# Design review of a minibinder against a histidine phosphatase family protein

The target was a histidine phosphatase family protein from the Terrabacteria group. Its binding site combined helices and adjoining loops, with hydrophobic side chains bordered by charged ones.

Target sequence: METTVYLIRHSVRLNMKNNIESYNTTQENLIKSEKIILSVTGERRAEKLSNERELQNIDVVYASNCVRTLQTAKYLMEKQNLKANLDERLDERRTGKPNDKEYPDWYTRQFQDENFKTEGGESQKDVRERMEEAFNEIVEKNKGKRIAIFTHGNAMTFLMMKWCKVENVTPNKEITLSYNGKIIFNKRLNSPEVFKLTLDEENNVKNIENIEFADLEFDDFNI

Starting 65-residue minibinder: MIKTLNFSSQEEYENFLAENLDYLIETSVIKEGDYTIYKAKIKIPGTDDPNDYREAVAKLKRKKD

All structures were computed models, and all binding outcomes were predictions rather than measurements.

The starting binder relied mainly on its first helix. Its Q10, Y13 and E14 gathered around target V40, joined by Y38 from strand 3. Farther along the helix, A18 and L21 met target M16, and D22 paired with target K35. Each trial modified the baseline, the best design up to that point, and was compared with it.

## The first helix and the binder's periphery

Trial 1 combined Y13F, E14Q and D22E, and the binder was expected to bind far less tightly. These helix residues had supplied packing on target V40, a hydrogen bond to its backbone from E14, and the salt bridge to target K35. The variant had no reliable pose, so loss of the charge at position 14 was only one possible cause.

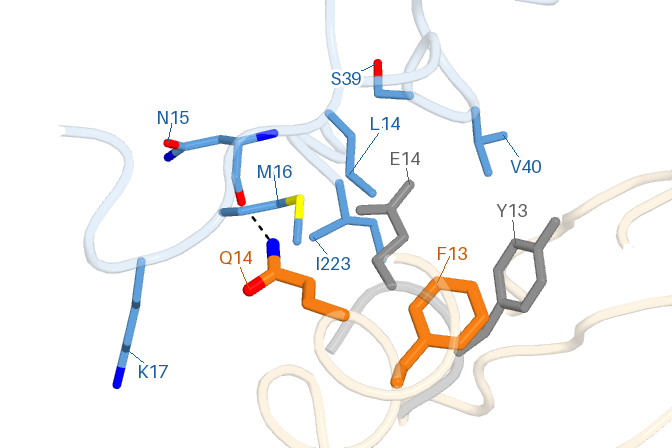
E14Q and Y13F near target L14, S39 and V40, with old side chains in gray, new ones in orange and target residues in blue. In every panel, a dashed line is a polar contact in that particular model; only those that persist from model to model count as bonds in the text.

Trial 2 paired E14K with L17W, and the prediction was that they greatly weakened binding. Binder E14 had rested against target L14, S39 and V40, while L17, one turn along, grazed target L14 and I37. No dependable pose emerged. Either charge reversal or tryptophan's bulk could have disturbed the fit.

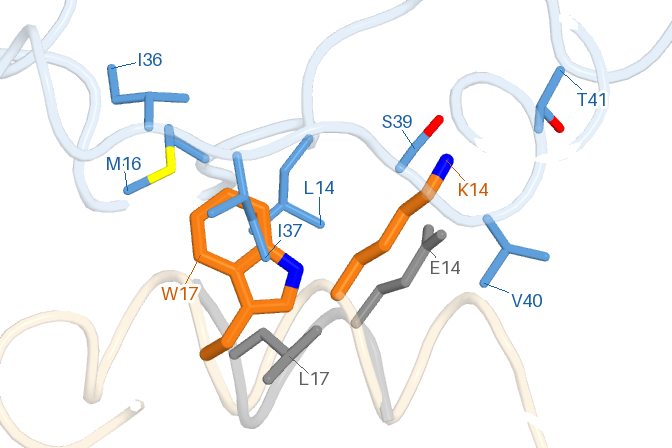
E14K and L17W laid onto the earlier pose, near target L14, I37, S39 and V40.

After S8K and T47S in trial 3, predicted binding remained comparable. Neither loop position held a steady target contact before or after, consistent with the lack of effect. The mutations were not kept.

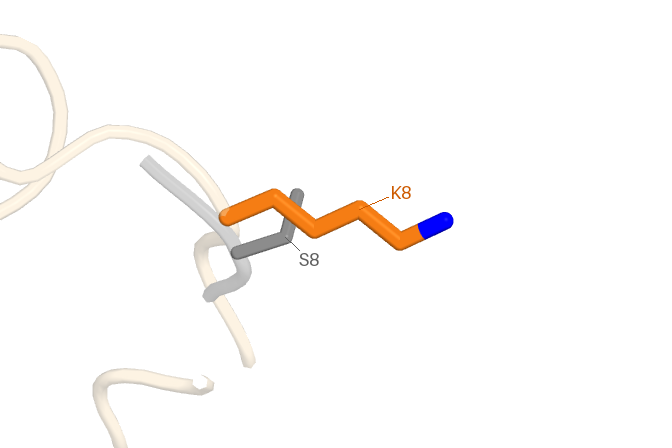
S8K, with no target residue close enough to draw.

The Q10L and A18I variant of trial 4 was judged worse than the baseline in predicted binding. Binder Q10 had touched target V40, and A18 target M16, but the variant could not be placed with confidence. A branched isoleucine may have crowded a space that suited alanine.

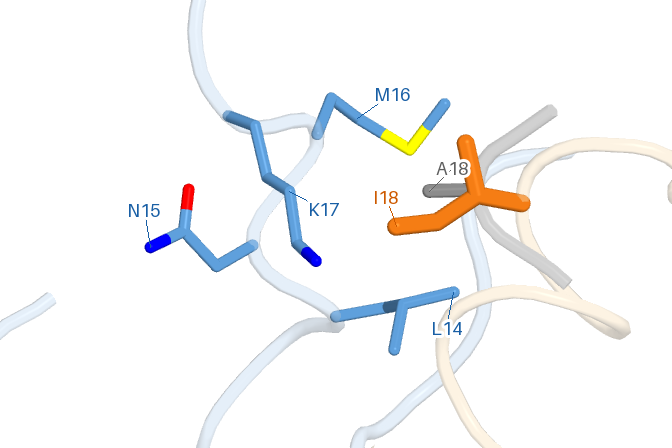
A18I beside target L14, N15, M16 and K17.

With Q10E and E14D in trial 5, the binder was expected to bind more tightly. E10 still touched target V40 and added a salt bridge to target R44. The shorter D14 stopped packing on target V40 but kept the backbone hydrogen bond and its contacts with target L14 and S39. Binder L17 settled against target L14, while D22 lost its salt bridge.

Target V40 lay at the start of a helix, where exposed backbone amides often welcome a carboxylate. Aspartate's fit there and the new charge pair may both have helped, though neither was tested alone. Both mutations entered the baseline.

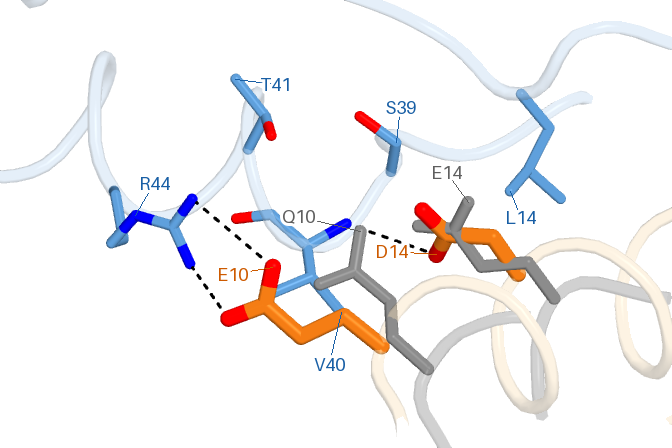
E14D and Q10E with target L14, S39, V40, T41 and R44.

Trial 6 introduced E12D and E26Y, which were predicted to weaken binding. Neither position, in the helix and strand 2 respectively, steadily touched the target in either form, so the contacts did not explain the loss.

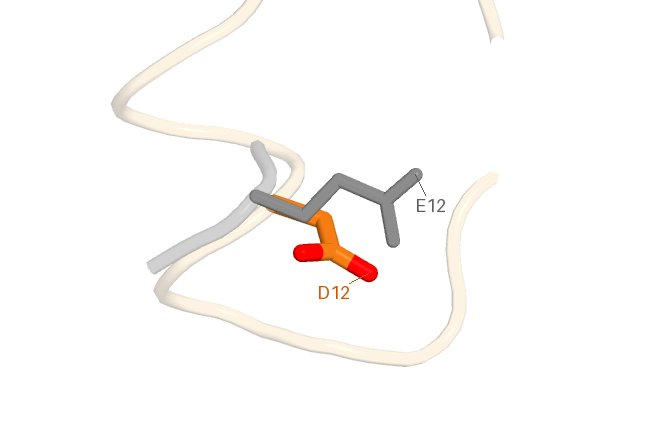
E12D, with no target residue near enough to show.

After D14E, L17F and A18Y in trial 7, modelled binding deteriorated sharply. The original helix residues had together covered target L14, M16 and S39, and the variant had no trustworthy pose. All three side chains grew, which suggested crowding against the target's loops.

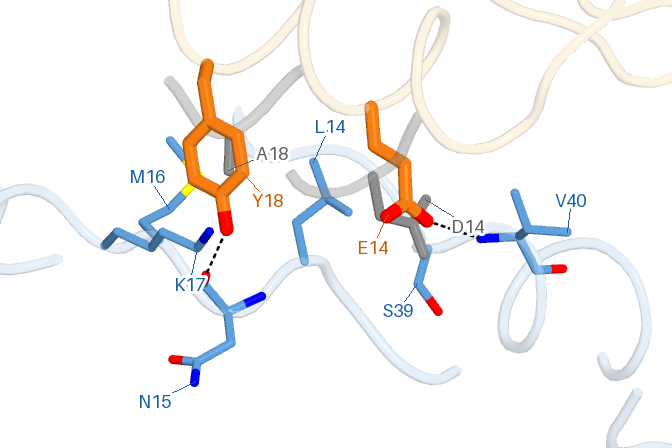
D14E and A18Y near target L14, M16, S39 and V40.

## The helix end and the strands

Trial 8 brought together L21I, K31N and E55L, and its predicted binding was judged far better than the baseline's. Binder L21 had touched target M16, Y23, I36 and I37, whereas I21 kept only M16 in a shifted pose. On strand 2, N31 formed a hydrogen bond to target E47, where K31 had lacked a steady partner. Position 55, on strand 4, made no lasting contact either way.

Elsewhere, binder E10 gained a hydrogen bond to target T41, L24 met target I37 and V29 met target E43, while L17 left target L14. The benefit plausibly came from this reseating, but no single mutation could be credited. All three were carried forward.

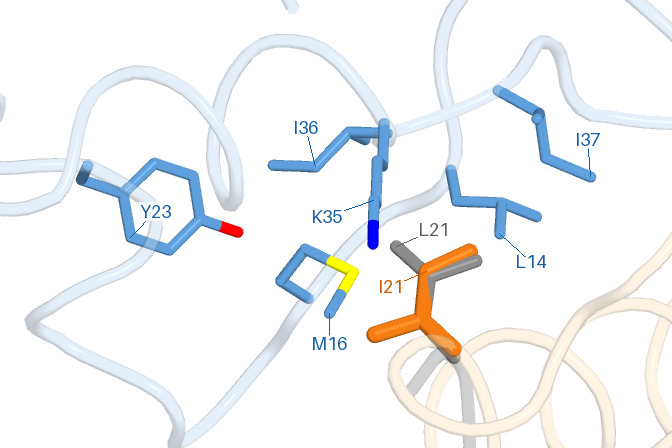
L21I among target M16, Y23, I36 and I37.

With L17F, D22L and K63M in trial 9, the binder was expected to bind much less tightly. Binder L17 had rested on target I37, D22 had brushed target K32, and loop residue K63 had lain against the like-charged target R44. No reliable pose remained. Any relief of repulsion may have been outweighed by the larger ring at position 17 or the lost acid.

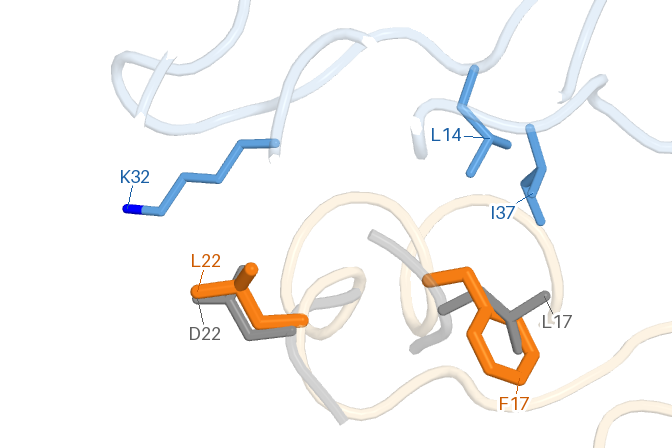
L17F and D22L near target L14, K32 and I37.

Trial 10 made A18L and Y38T, and the prediction was much weaker binding. Binder A18 had faced target M16, and Y38 had spanned target V40 and E43. The new pose was uncertain, but threonine probably lacked tyrosine's reach, and leucine may have overfilled alanine's space.

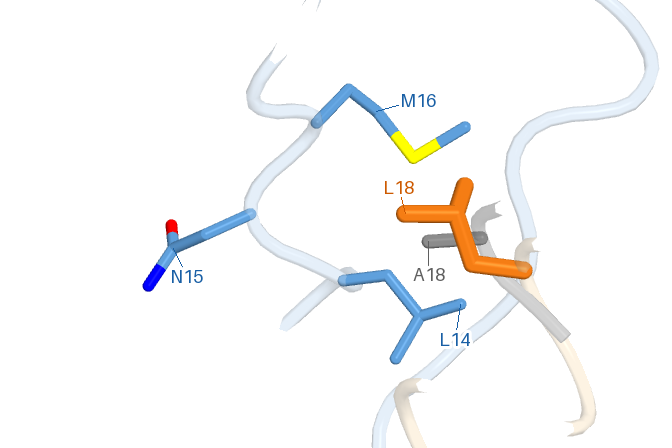
A18L beside target L14, N15 and M16.

After I21Q and K61W in trial 11, computed binding deteriorated severely. Binder I21 had packed against target M16, while K61 on strand 4 had only skimmed target R44. The variant's placement was unresolved, though a polar glutamine would plausibly be a poorer partner for methionine.

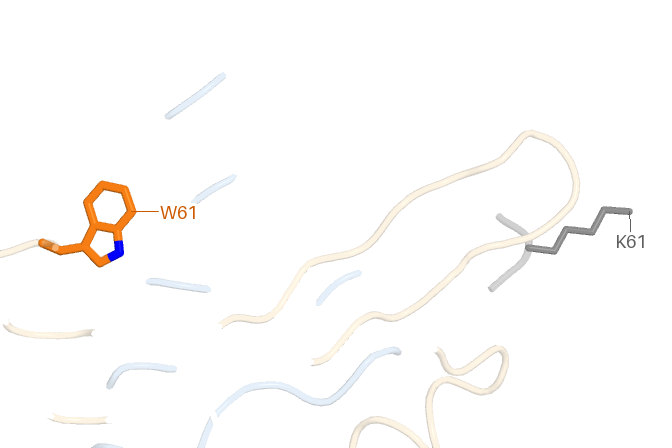
K61W laid onto the earlier pose, with no target residue close enough to draw.

Trial 12's variant, carrying Y13F, I21W and K61Q, was judged far worse in predicted binding. It removed a hydroxyl from the binder ring touching target V40, enlarged the partner of target M16 and neutralized a lysine near target R44. No dependable pose resulted. Alongside trial 11, this hinted that position 21 suited a moderate aliphatic side chain, although both trials also changed K61.

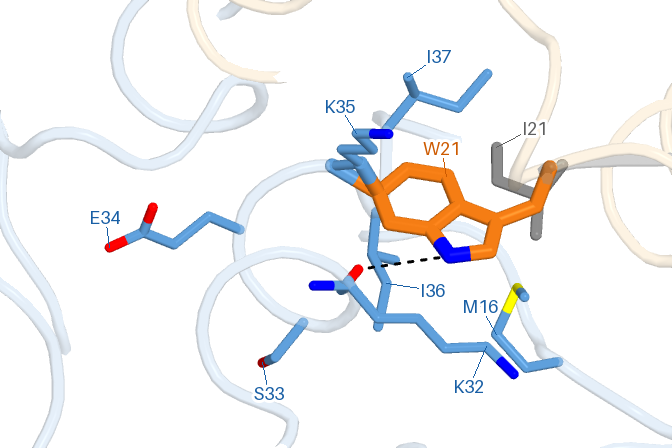
I21W near target M16, K32, K35 and I37.

With N15Q, D22Y and L24V in trial 13, the binder was expected to bind far less tightly. Helix residues N15 and D22 had only brushed target K17 and K32 respectively, whereas loop residue L24 had packed against target I37. Valine may have been too short for that contact, but the pose was too uncertain to tell.

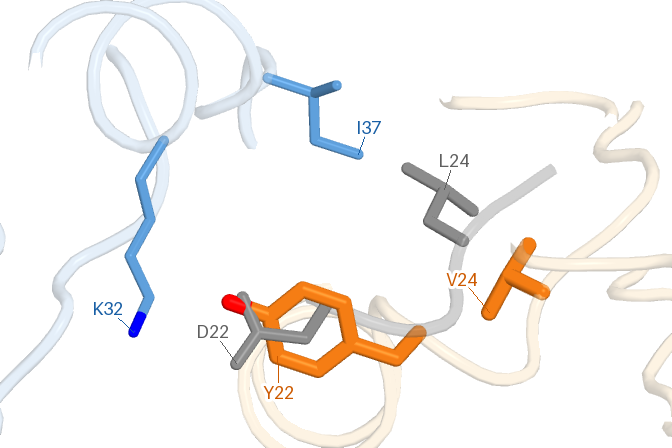
L24V and D22Y laid onto the earlier pose, near target K32 and I37.

## Around target V40 and R44

Trial 14 paired D14F with K63Y, which were predicted to weaken binding greatly. Phenylalanine's side chain could not replace the hydrogen bond from binder D14 to the target V40 backbone, and tyrosine added a ring where K63 had met target R44. Without a reliable pose, the lost bond was a plausible but unproven cause.

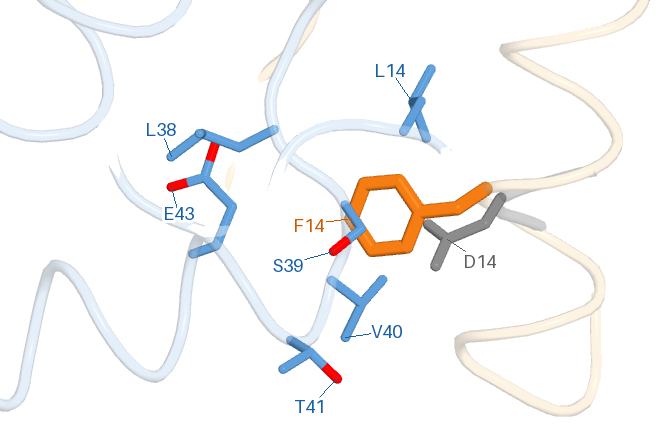
D14F laid onto the earlier pose, near target L14, S39, V40 and T41.

After L17F, Y38L and R62E in trial 15, predicted binding fell steeply. Binder L17 had contacted target I37, Y38 had covered target V40 and E43, and loop residue R62 had grazed target E47. The variant could not be placed confidently. Altered packing or a new acid near target E47 could have contributed.

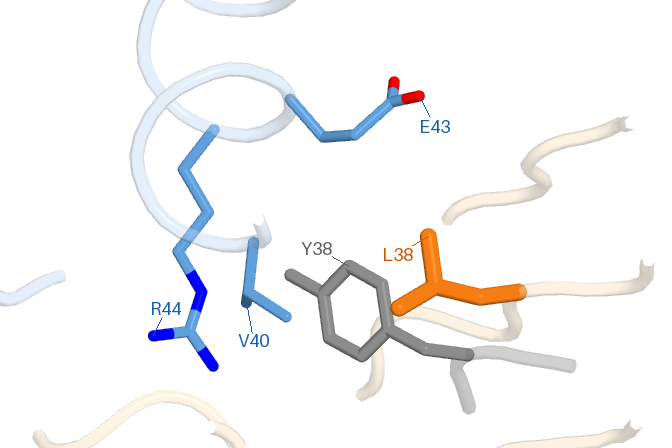
Y38L with target V40, E43 and R44.

The D14S and N15D variant of trial 16 was judged far worse than the baseline in modelled binding. Binder S14 only skimmed target L14 and V40, without aspartate's backbone hydrogen bond. D15 turned a glancing contact with target K17 into a salt bridge, and binder E11 paired with that lysine too. These peripheral charge pairs apparently could not replace D14.

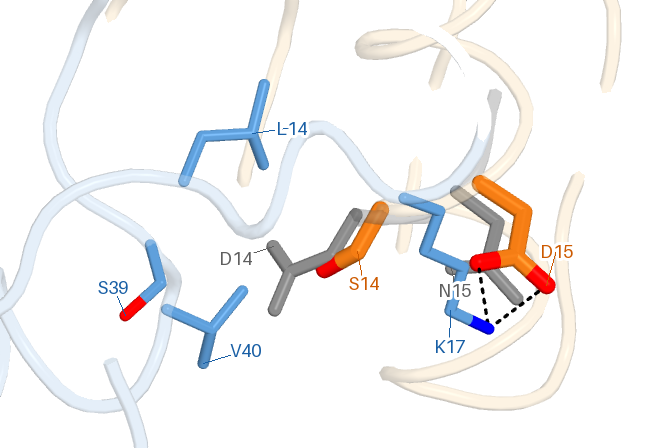
D14S and N15D near target L14, K17, S39 and V40.

With N15Q, L60K and R62H in trial 17, the binder was expected to bind less tightly. On strand 4, L60 had packed against target V40, whereas K60 put a positive charge near target R44, probably a poor exchange. Binder Q15 still only grazed target K17, and H62 had no steady contact. The E10 hydrogen bond to target T41 and Y38 packing on target E43 also disappeared, as did the close approach of K63's charge to target R44.

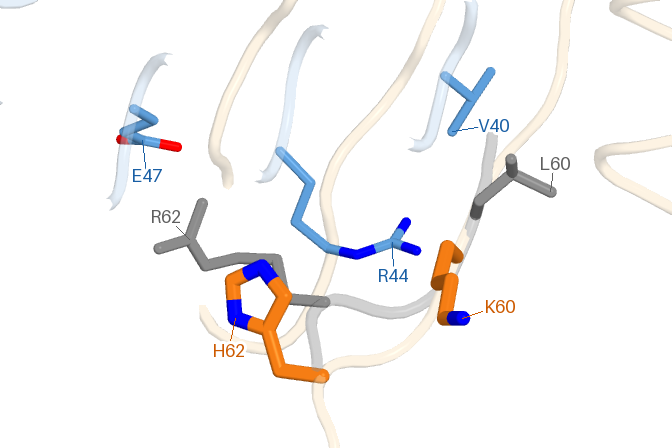
L60K and R62H near target V40, R44 and E47.

Trial 18 combined D14I with T27Y, and the prediction was far weaker binding. Binder I14 still packed against target L14, S39 and V40 and also reached target I223. On strand 2, Y27 firmed up a light contact with target I37. However, the hydrogen bonds from position 14 to target V40 and from E10 to target T41 were gone, suggesting that extra packing was no substitute for them.

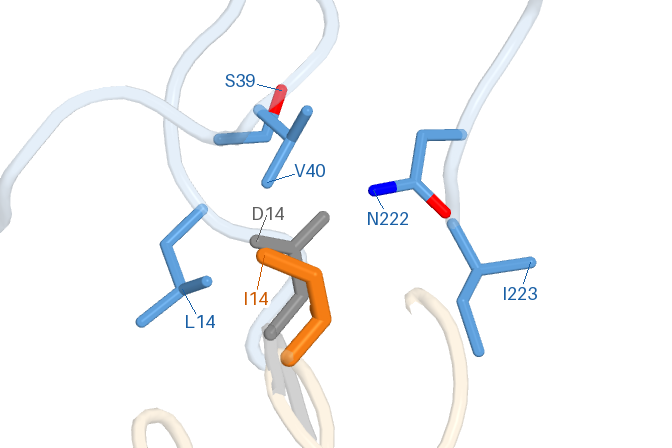
D14I with target L14, S39, V40 and I223.

## The interface as a whole

The best design came from trial 8 and carried Q10E, E14D, L21I, K31N and E55L. It was predicted to bind far better than the start, with a confidently modelled interface.

Final sequence: MIKTLNFSSEEEYDNFLAENIDYLIETSVINEGDYTIYKAKIKIPGTDDPNDYRLAVAKLKRKKD

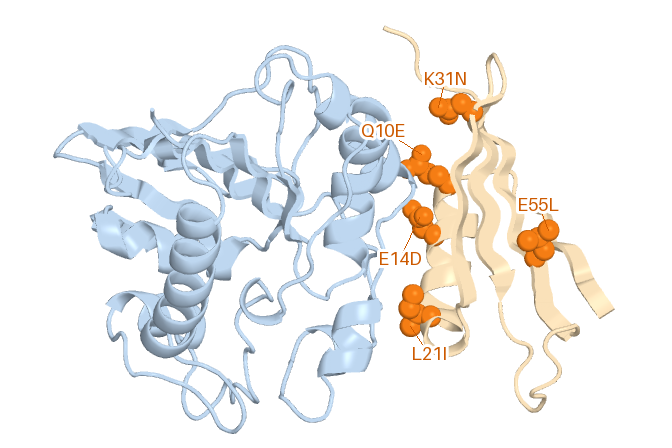
The final complex, with the target in pale blue, the binder in pale orange and side chains that differ from the start as orange spheres.

The predictions favored a binder that surrounded target V40 with both polar and hydrophobic contacts, although every trial combined mutations, so individual preferences remained inferences. Binder position 14 suited an acid, preferably aspartate, bonded to the V40 backbone. Glutamate at 10 engaged target T41 and R44, and asparagine at 31 reached target E47. Binder Y13, Y38 and L60 enclosed target V40, with V29 against target E43. A small A18 and aliphatic I21 met target M16, while leucines at 17 and 24 covered target I37.

The predictions disfavored variants that removed the acid at binder position 14, enlarged 17 or 18, made 21 polar or bulky, shortened 24 or 38, or placed a positive charge at 60 beside target R44.